Interviewer: The target is the copper chaperone CopZ from the Bacteroidota/Chlorobiota group: MLTIIKSEKRVQVWVFKTNIRFKKDLLLIAPLLNRTSAILNWNVDRGDVDKVLRIESLHLQAQQIIDLVQQAGYHCEELPD

The starting nanobody is: QVQLQESGGGLVQAGGSLRLSCTVSGRTSSRYLIGWFRQAAGKGREFVAAMLNFDGYTYHTDSVKGRFTISKDSAKNTMYLQMNSLKPEDTAVYYCAHSGLGGDYGDAGEYKNWGQGTQVTVSS

Folding the sequences together gives this model.
Amino acid sequence: MLTIIKSEKRVQVWVFKTNIRFKKDLLLIAPLLNRTSAILNWNVDRGDVDKVLRIESLHLQAQQIIDLVQQAGYHCEELPD
Amino acid sequence: QVQLQESGGGLVQAGGSLRLSCTVSGRTSSRYLIGWFRQAAGKGREFVAAMLNFDGYTYHTDSVKGRFTISKDSAKNTMYLQMNSLKPEDTAVYYCAHSGLGGDYGDAGEYKNWGQGTQVTVSS
Repeated sequence: MLTIIKSEKRVQVWVFKTNIRFKKDLLLIAPLLNRTSAILNWNVDRGDVDKVLRIESLHLQAQQIIDLVQQAGYHCEELPD
Repeated sequence: QVQLQESGGGLVQAGGSLRLSCTVSGRTSSRYLIGWFRQAAGKGREFVAAMLNFDGYTYHTDSVKGRFTISKDSAKNTMYLQMNSLKPEDTAVYYCAHSGLGGDYGDAGEYKNWGQGTQVTVSS
């Protein structure tokens, strides 16, 4: 199978301030993020004061990720500079 | 406002190594993305590697994966590109670039501030 990949490497990285703090929060959010096929990788730095959620994605914009995380019951906003 | 200064370029034989540095100064946020791009003669700027200055995650184009490593020294506001096993096709002007958070780290158009570039020449 021939795959043309020019400019198809549109992997984006998004970072968010959240309140995902405890292991139980990860147990609730992980299935949601893991089943979202456009999310390639993610992690939460719970040691960071902002509980930074990092998302690597294809074709997802920041607001779509925010909506997804908020539906799970967690605060999510683009990380302040 | 943001100022970037590359250094460390030069002439090296195939198989050799170089370490490029990118020093970030001026008015910048505490959190940002640094990318390395390269431009060979007659070509556009090509993504090489990128790193957020506040975490350990790095991003590389496939052709340099395993050979190039991006890293940081936060005390010096400096990002490094360690280039090993250099090949003639790595010959290019290397630029560091600064962007805010979020977006396509491989798209040169998303980076707002650029260094002047440093020449890397790899002889066969």

Designer: All structures and binding effects here are computed predictions, not laboratory measurements.

Interviewer: Numbering each chain sequentially, the first binder variant is Tyr57→Trp + Asp104→Tyr. Tyr57 lies against target Asn43 and Arg54, and Asp104 forms a salt bridge with target Arg10. What happens?

Designer: It is a far better predicted binder and becomes the template for further mutations. Trp57 contacts target Val13 and Arg54 and hydrogen-bonds to Glu56, while Tyr104 rests on target Arg10 and Gln12. Binder Asp55 pairs with target Arg54, although binder Tyr59 loses its contacts. Broader aromatic packing may explain the gain.

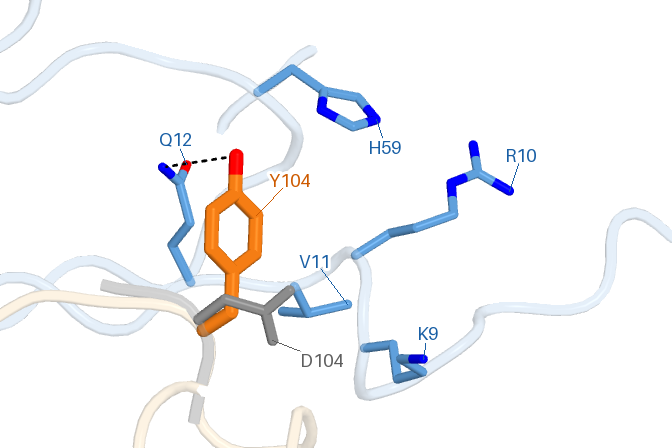
Asp104→Tyr, with the old side chain gray, the new one orange, and target residues including Arg10 and Gln12 blue. Dashes in these pictures mark polar contacts in a single prediction; the text follows the consensus of the predictions, so the two can differ.

Interviewer: What about Trp57→Tyr + Ser99→Arg + Gly106→Ser? Trp57 has those contacts, Ser99 has no stable partner, and Gly106 shares a backbone hydrogen bond with target Glu8.

Designer: This is computed to be favorable and becomes the template. Binder Tyr57 and Tyr59 recover their original contacts, Arg99 finds no lasting partner, and Ser106 grazes target Arg10. The contacts leave the gain unexplained.

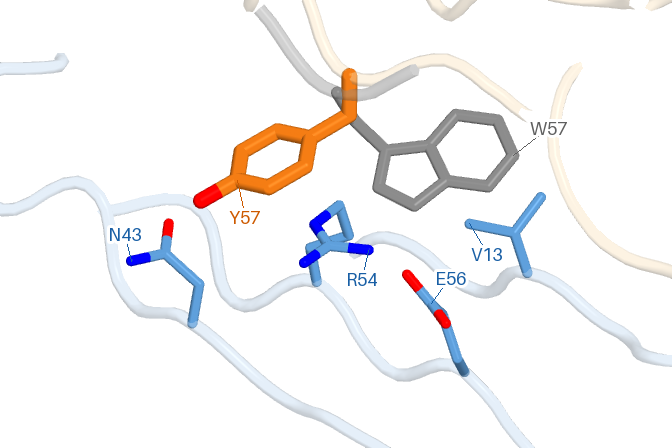
Trp57→Tyr beside target Val13, Asn43, Arg54 and Glu56.

Interviewer: And Phe54→Trp + Tyr57→Gly? Phe54 sits on target Val15 and Leu79, and Tyr57 on target Asn43 and Arg54.

Designer: That gives a much poorer predicted binder. Trp54 keeps only target Val15, and Gly57 hardly reaches target Arg54, so lost packing is the likely cost.

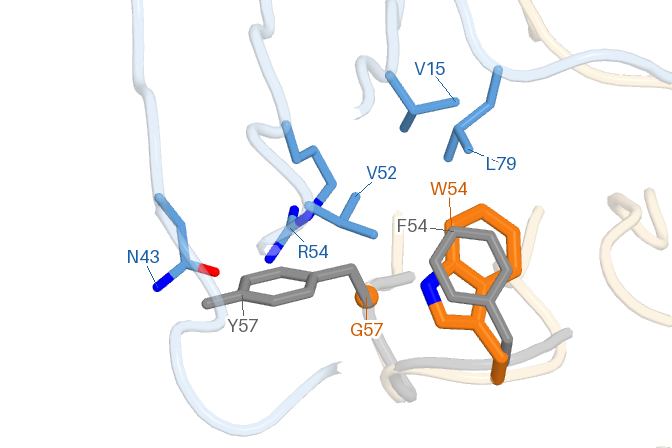
Phe54→Trp + Tyr57→Gly with target Val15, Asn43, Arg54 and Leu79.

Interviewer: How does Ser29→Val + Tyr105→Asp fare? Ser29 touches target Asp81, and Tyr105 lies along target Val11, Gln12 and Val13.

Designer: It is computed to be strongly unfavorable, with no reliable placement of the binder. A carboxylate probably suits those nonpolar valines poorly.

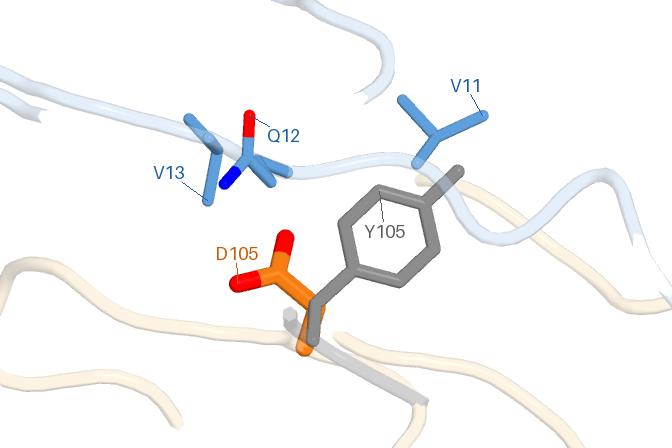
Tyr105→Asp overlaid on the template pose, with target Val11, Gln12 and Val13.

Interviewer: Next is Leu52→Phe + Tyr59→Val. Leu52 leans on target Arg54, while Tyr59 hydrogen-bonds to that arginine and contacts target Val13 and Glu56.

Designer: The result is a far poorer predicted binder. Phe52 reaches target Val13, but Val59 only brushes target Glu56. Valine presumably cannot replace tyrosine's reach and hydroxyl.

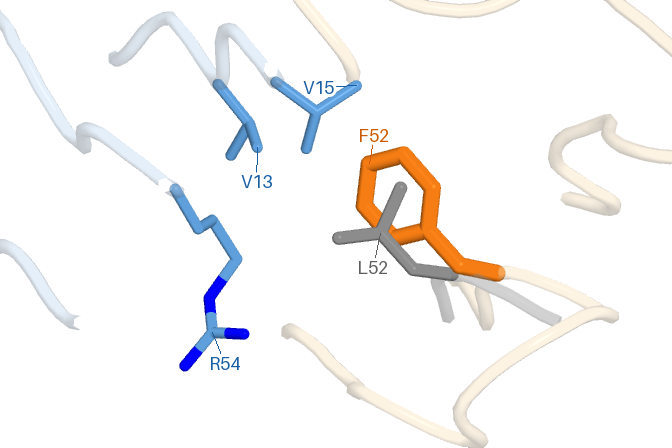
Leu52→Phe near target Val13, Val15 and Arg54.

Interviewer: What of Ile34→Met + Tyr57→Arg? Ile34 has no consistent target contact, and Tyr57 still meets target Asn43 and Arg54.

Designer: This better predicted binder becomes the template. Arg57 forms a salt bridge with target Glu56 and lies against target Arg54 despite their like charges. Binder Asp55 pairs with that target arginine, perhaps offsetting the repulsion. Met34 has no steady partner, though an indirect contribution remains possible.

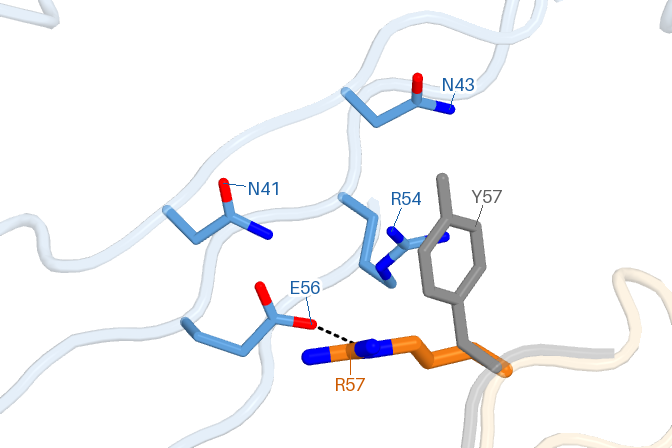
Tyr57→Arg among target Asn41, Asn43, Arg54 and Glu56.

Interviewer: Consider Tyr59→Trp + Gly103→Ser + Tyr105→Phe. Tyr59 contacts target Val13 and Glu56, Gly103 bonds backbone to backbone with target Val13, and Tyr105 covers target Val11 and Val13.

Designer: Together they are computed to be highly unfavorable, and no dependable pose emerges. Extra bulk at binder position 59 or 103 might crowd the target strand.

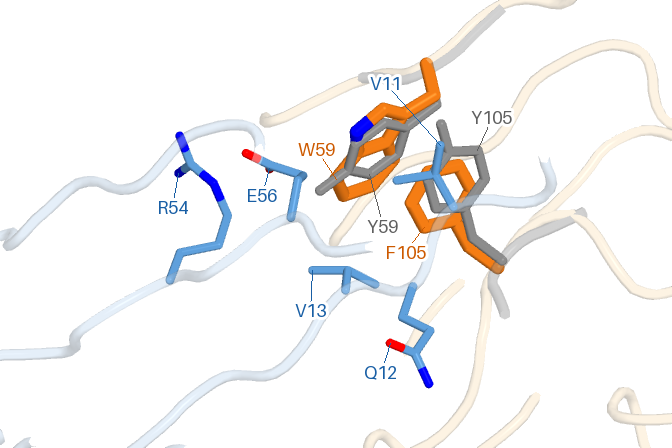
Tyr59→Trp + Tyr105→Phe overlaid on the template pose, with target Val11, Val13 and Glu56.

Interviewer: And Tyr59→Ala + Tyr105→Val, changing both tyrosines that touch target Val13?

Designer: It is a much poorer predicted binder whose position is uncertain. The smaller side chains probably leave that nonpolar surface uncovered.

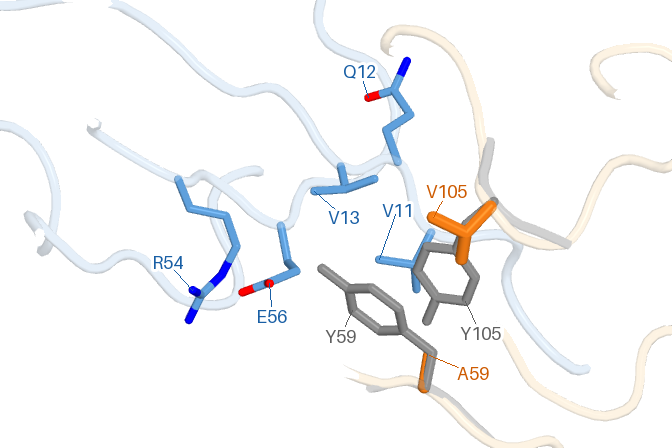
Tyr59→Ala + Tyr105→Val overlaid on the template pose, with target Val11, Val13 and Glu56.

Interviewer: How about Gly103→Asp + Asp107→Met? Gly103 has its backbone bond to target Val13, and Asp107 a salt bridge with target Arg10.

Designer: The pair is computed to be very unfavorable, leaving no trustworthy pose. Methionine cannot keep the salt bridge, and aspartate may obstruct the backbone pairing.

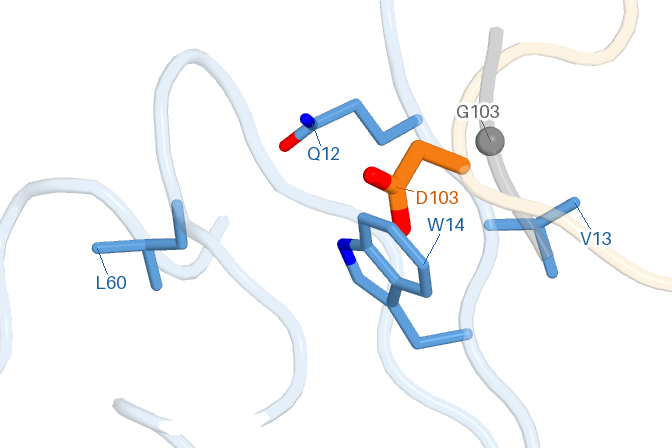
Gly103→Asp overlaid on the template pose, with target Gln12, Val13 and Trp14.

Interviewer: Take Gly102→Ala + Tyr105→Ile. Gly102 skims target Val13 and Trp14, while Tyr105 covers target Val11 and Val13.

Designer: This is a poorer predicted binder. Ala102 meets target Trp14, and Ile105 keeps both valines, adding a backbone bond to target Val11. However, binder Phe54, Tyr59 and Leu101 lose nonpolar contacts, which may outweigh the local gains.

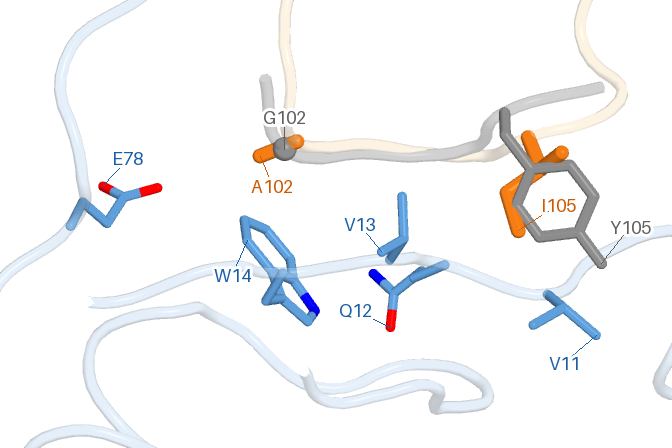
Gly102→Ala + Tyr105→Ile along target Val11, Gln12, Val13 and Trp14.

Interviewer: What does Leu52→Met + Gly100→Ile do? Leu52 rests on target Arg54, and Gly100 lightly touches target Asp81.

Designer: It is computed to be strongly unfavorable. Met52 adds target Val13 and Ile100 presses on target Asp81, but binder Leu101 loses its hold on target Leu79 and Asp81. The added bulk may displace the CDR3 loop.

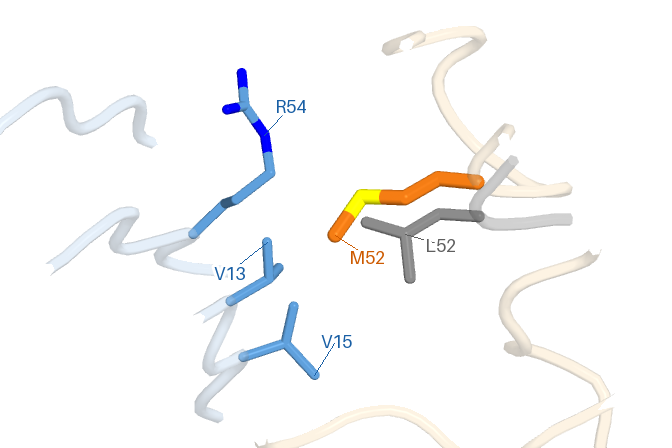
Leu52→Met beside target Val13, Val15 and Arg54.

Interviewer: And Tyr104→Leu + Asp107→Gln? Tyr104 spans target Arg10, Val11 and Gln12 and hydrogen-bonds to the backbone of target Leu58. Asp107 pairs with target Arg10.

Designer: A far poorer predicted binder results, and the pose shifts. Leu104 retains only target Arg10, and Gln107 has no stable contact. Losing the ring, hydroxyl and charge together probably loosens this region.

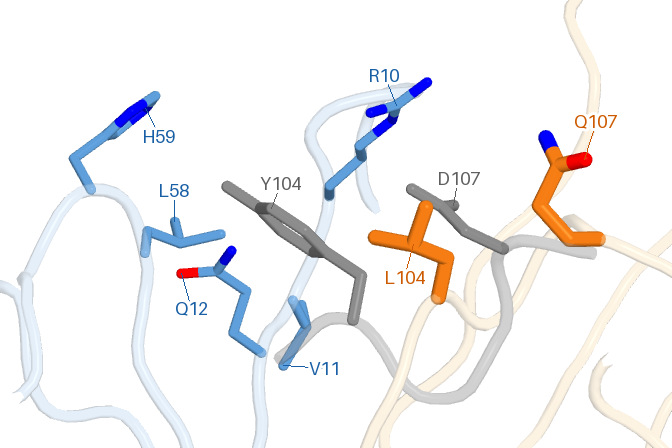
Tyr104→Leu + Asp107→Gln with target Arg10, Val11, Gln12 and Leu58.

Interviewer: Then comes Arg57→Ser + Tyr105→Gln. Arg57 engages target Arg54 and Glu56, and Tyr105 target Val11 and Val13.

Designer: This is computed to be highly unfavorable. Ser57 hydrogen-bonds to target Arg54 but gives up the salt bridge, and Gln105 merely grazes the strand. Both losses plausibly matter.

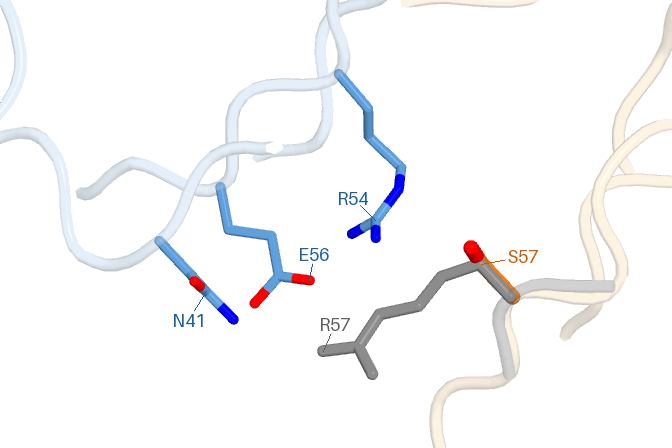
Arg57→Ser near target Asn41, Arg54 and Glu56.

Interviewer: What about Met34→Ile + Arg57→Tyr + Tyr104→Asp? Met34 lacks a steady partner, Arg57 pairs with target Glu56, and Tyr104 spans target Arg10 through Gln12.

Designer: It is a much poorer predicted binder, in a different pose. Tyr57 contacts target Arg54 and Glu56, while Asp104 pairs with target Arg46. Only Asp104 separates this variant from the previous template, suggesting that tyrosine there helps set the pose.

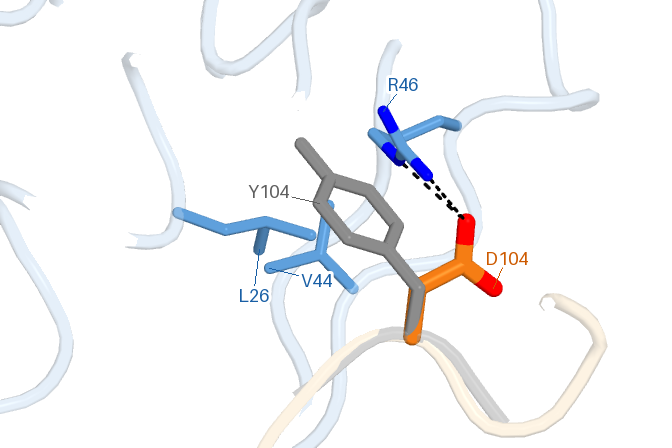
Tyr104→Asp with the template overlaid on the variant's pose, near target Leu26, Val44 and Arg46.

Interviewer: How does Arg57→Pro + Gly100→Pro fare? Arg57 meets target Arg54 and Glu56, and Gly100 brushes target Asp81.

Designer: It is computed to be very unfavorable. Pro57 keeps only target Arg54, and Pro100 still just brushes target Asp81. Binder Leu52, Phe54 and Asp55 all lose contacts, so proline may distort the CDR2 loop.

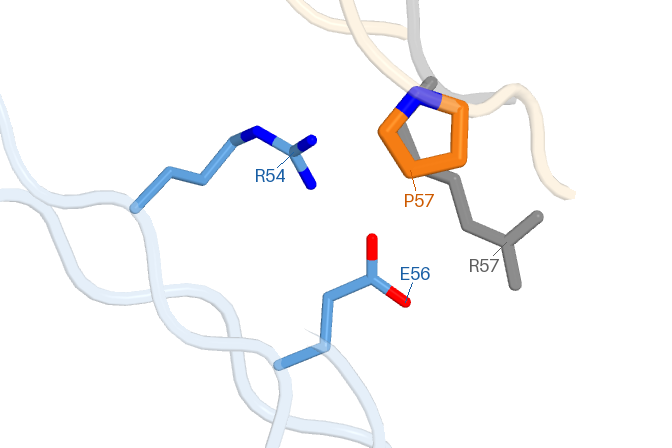
Arg57→Pro with the template overlaid on the variant's pose, near target Arg54 and Glu56.

Interviewer: And Gly103→Ile + Tyr104→Glu? Gly103 bonds to the backbone of target Val13, and Tyr104 lies across target Arg10 through Gln12.

Designer: That is a far poorer predicted binder, without a credible pose. A branched side chain may block the backbone pairing, and glutamate lacks the ring's packing surface.

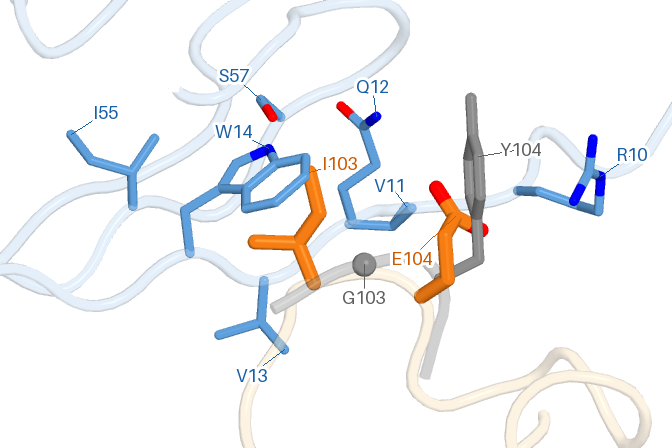
Gly103→Ile + Tyr104→Glu overlaid on the template pose, with target Arg10 through Trp14.

Interviewer: Which design comes out best overall?

Designer: The template carrying Ile34→Met + Tyr57→Arg + Ser99→Arg + Asp104→Tyr + Gly106→Ser. It is a far better predicted binder than the start, with a confidently modelled interface: QVQLQESGGGLVQAGGSLRLSCTVSGRTSSRYLMGWFRQAAGKGREFVAAMLNFDGRTYHTDSVKGRFTISKDSAKNTMYLQMNSLKPEDTAVYYCAHRGLGGYYSDAGEYKNWGQGTQVTVSS

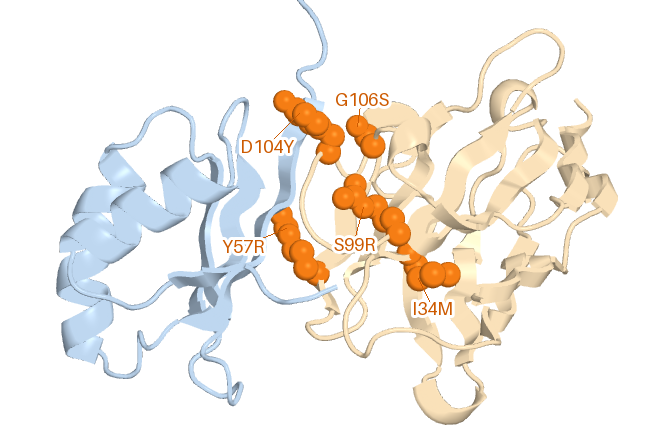
The final complex, with the target pale blue, the binder pale orange, and side chains that differ from the start as orange spheres.

Interviewer: What does this target want from a binder?

Designer: The predictions favor a CDR3 lying along the target strand from Arg10 to Val13. On the binder, that means Gly103 for backbone pairing, tyrosines at 104 and 105 for broad packing, and an acidic Asp107 facing target Arg10.

In CDR2, they favor complementary charges, with binder Asp55 and Arg57 opposite target Arg54 and Glu56, supported by binder Leu52 and Tyr59. Nonpolar binder Phe54 and Leu101 cover target Val15. Binder Arg31, never varied, pairs with target Asp48 and Asp50.

They disfavor replacing the binder's tyrosines at 59, 104 and 105, enlarging its glycines at 100 and 103, neutralizing its Asp107, or putting glycine, serine or proline at its position 57. Because these mutations come in combinations, each individual preference remains an inference.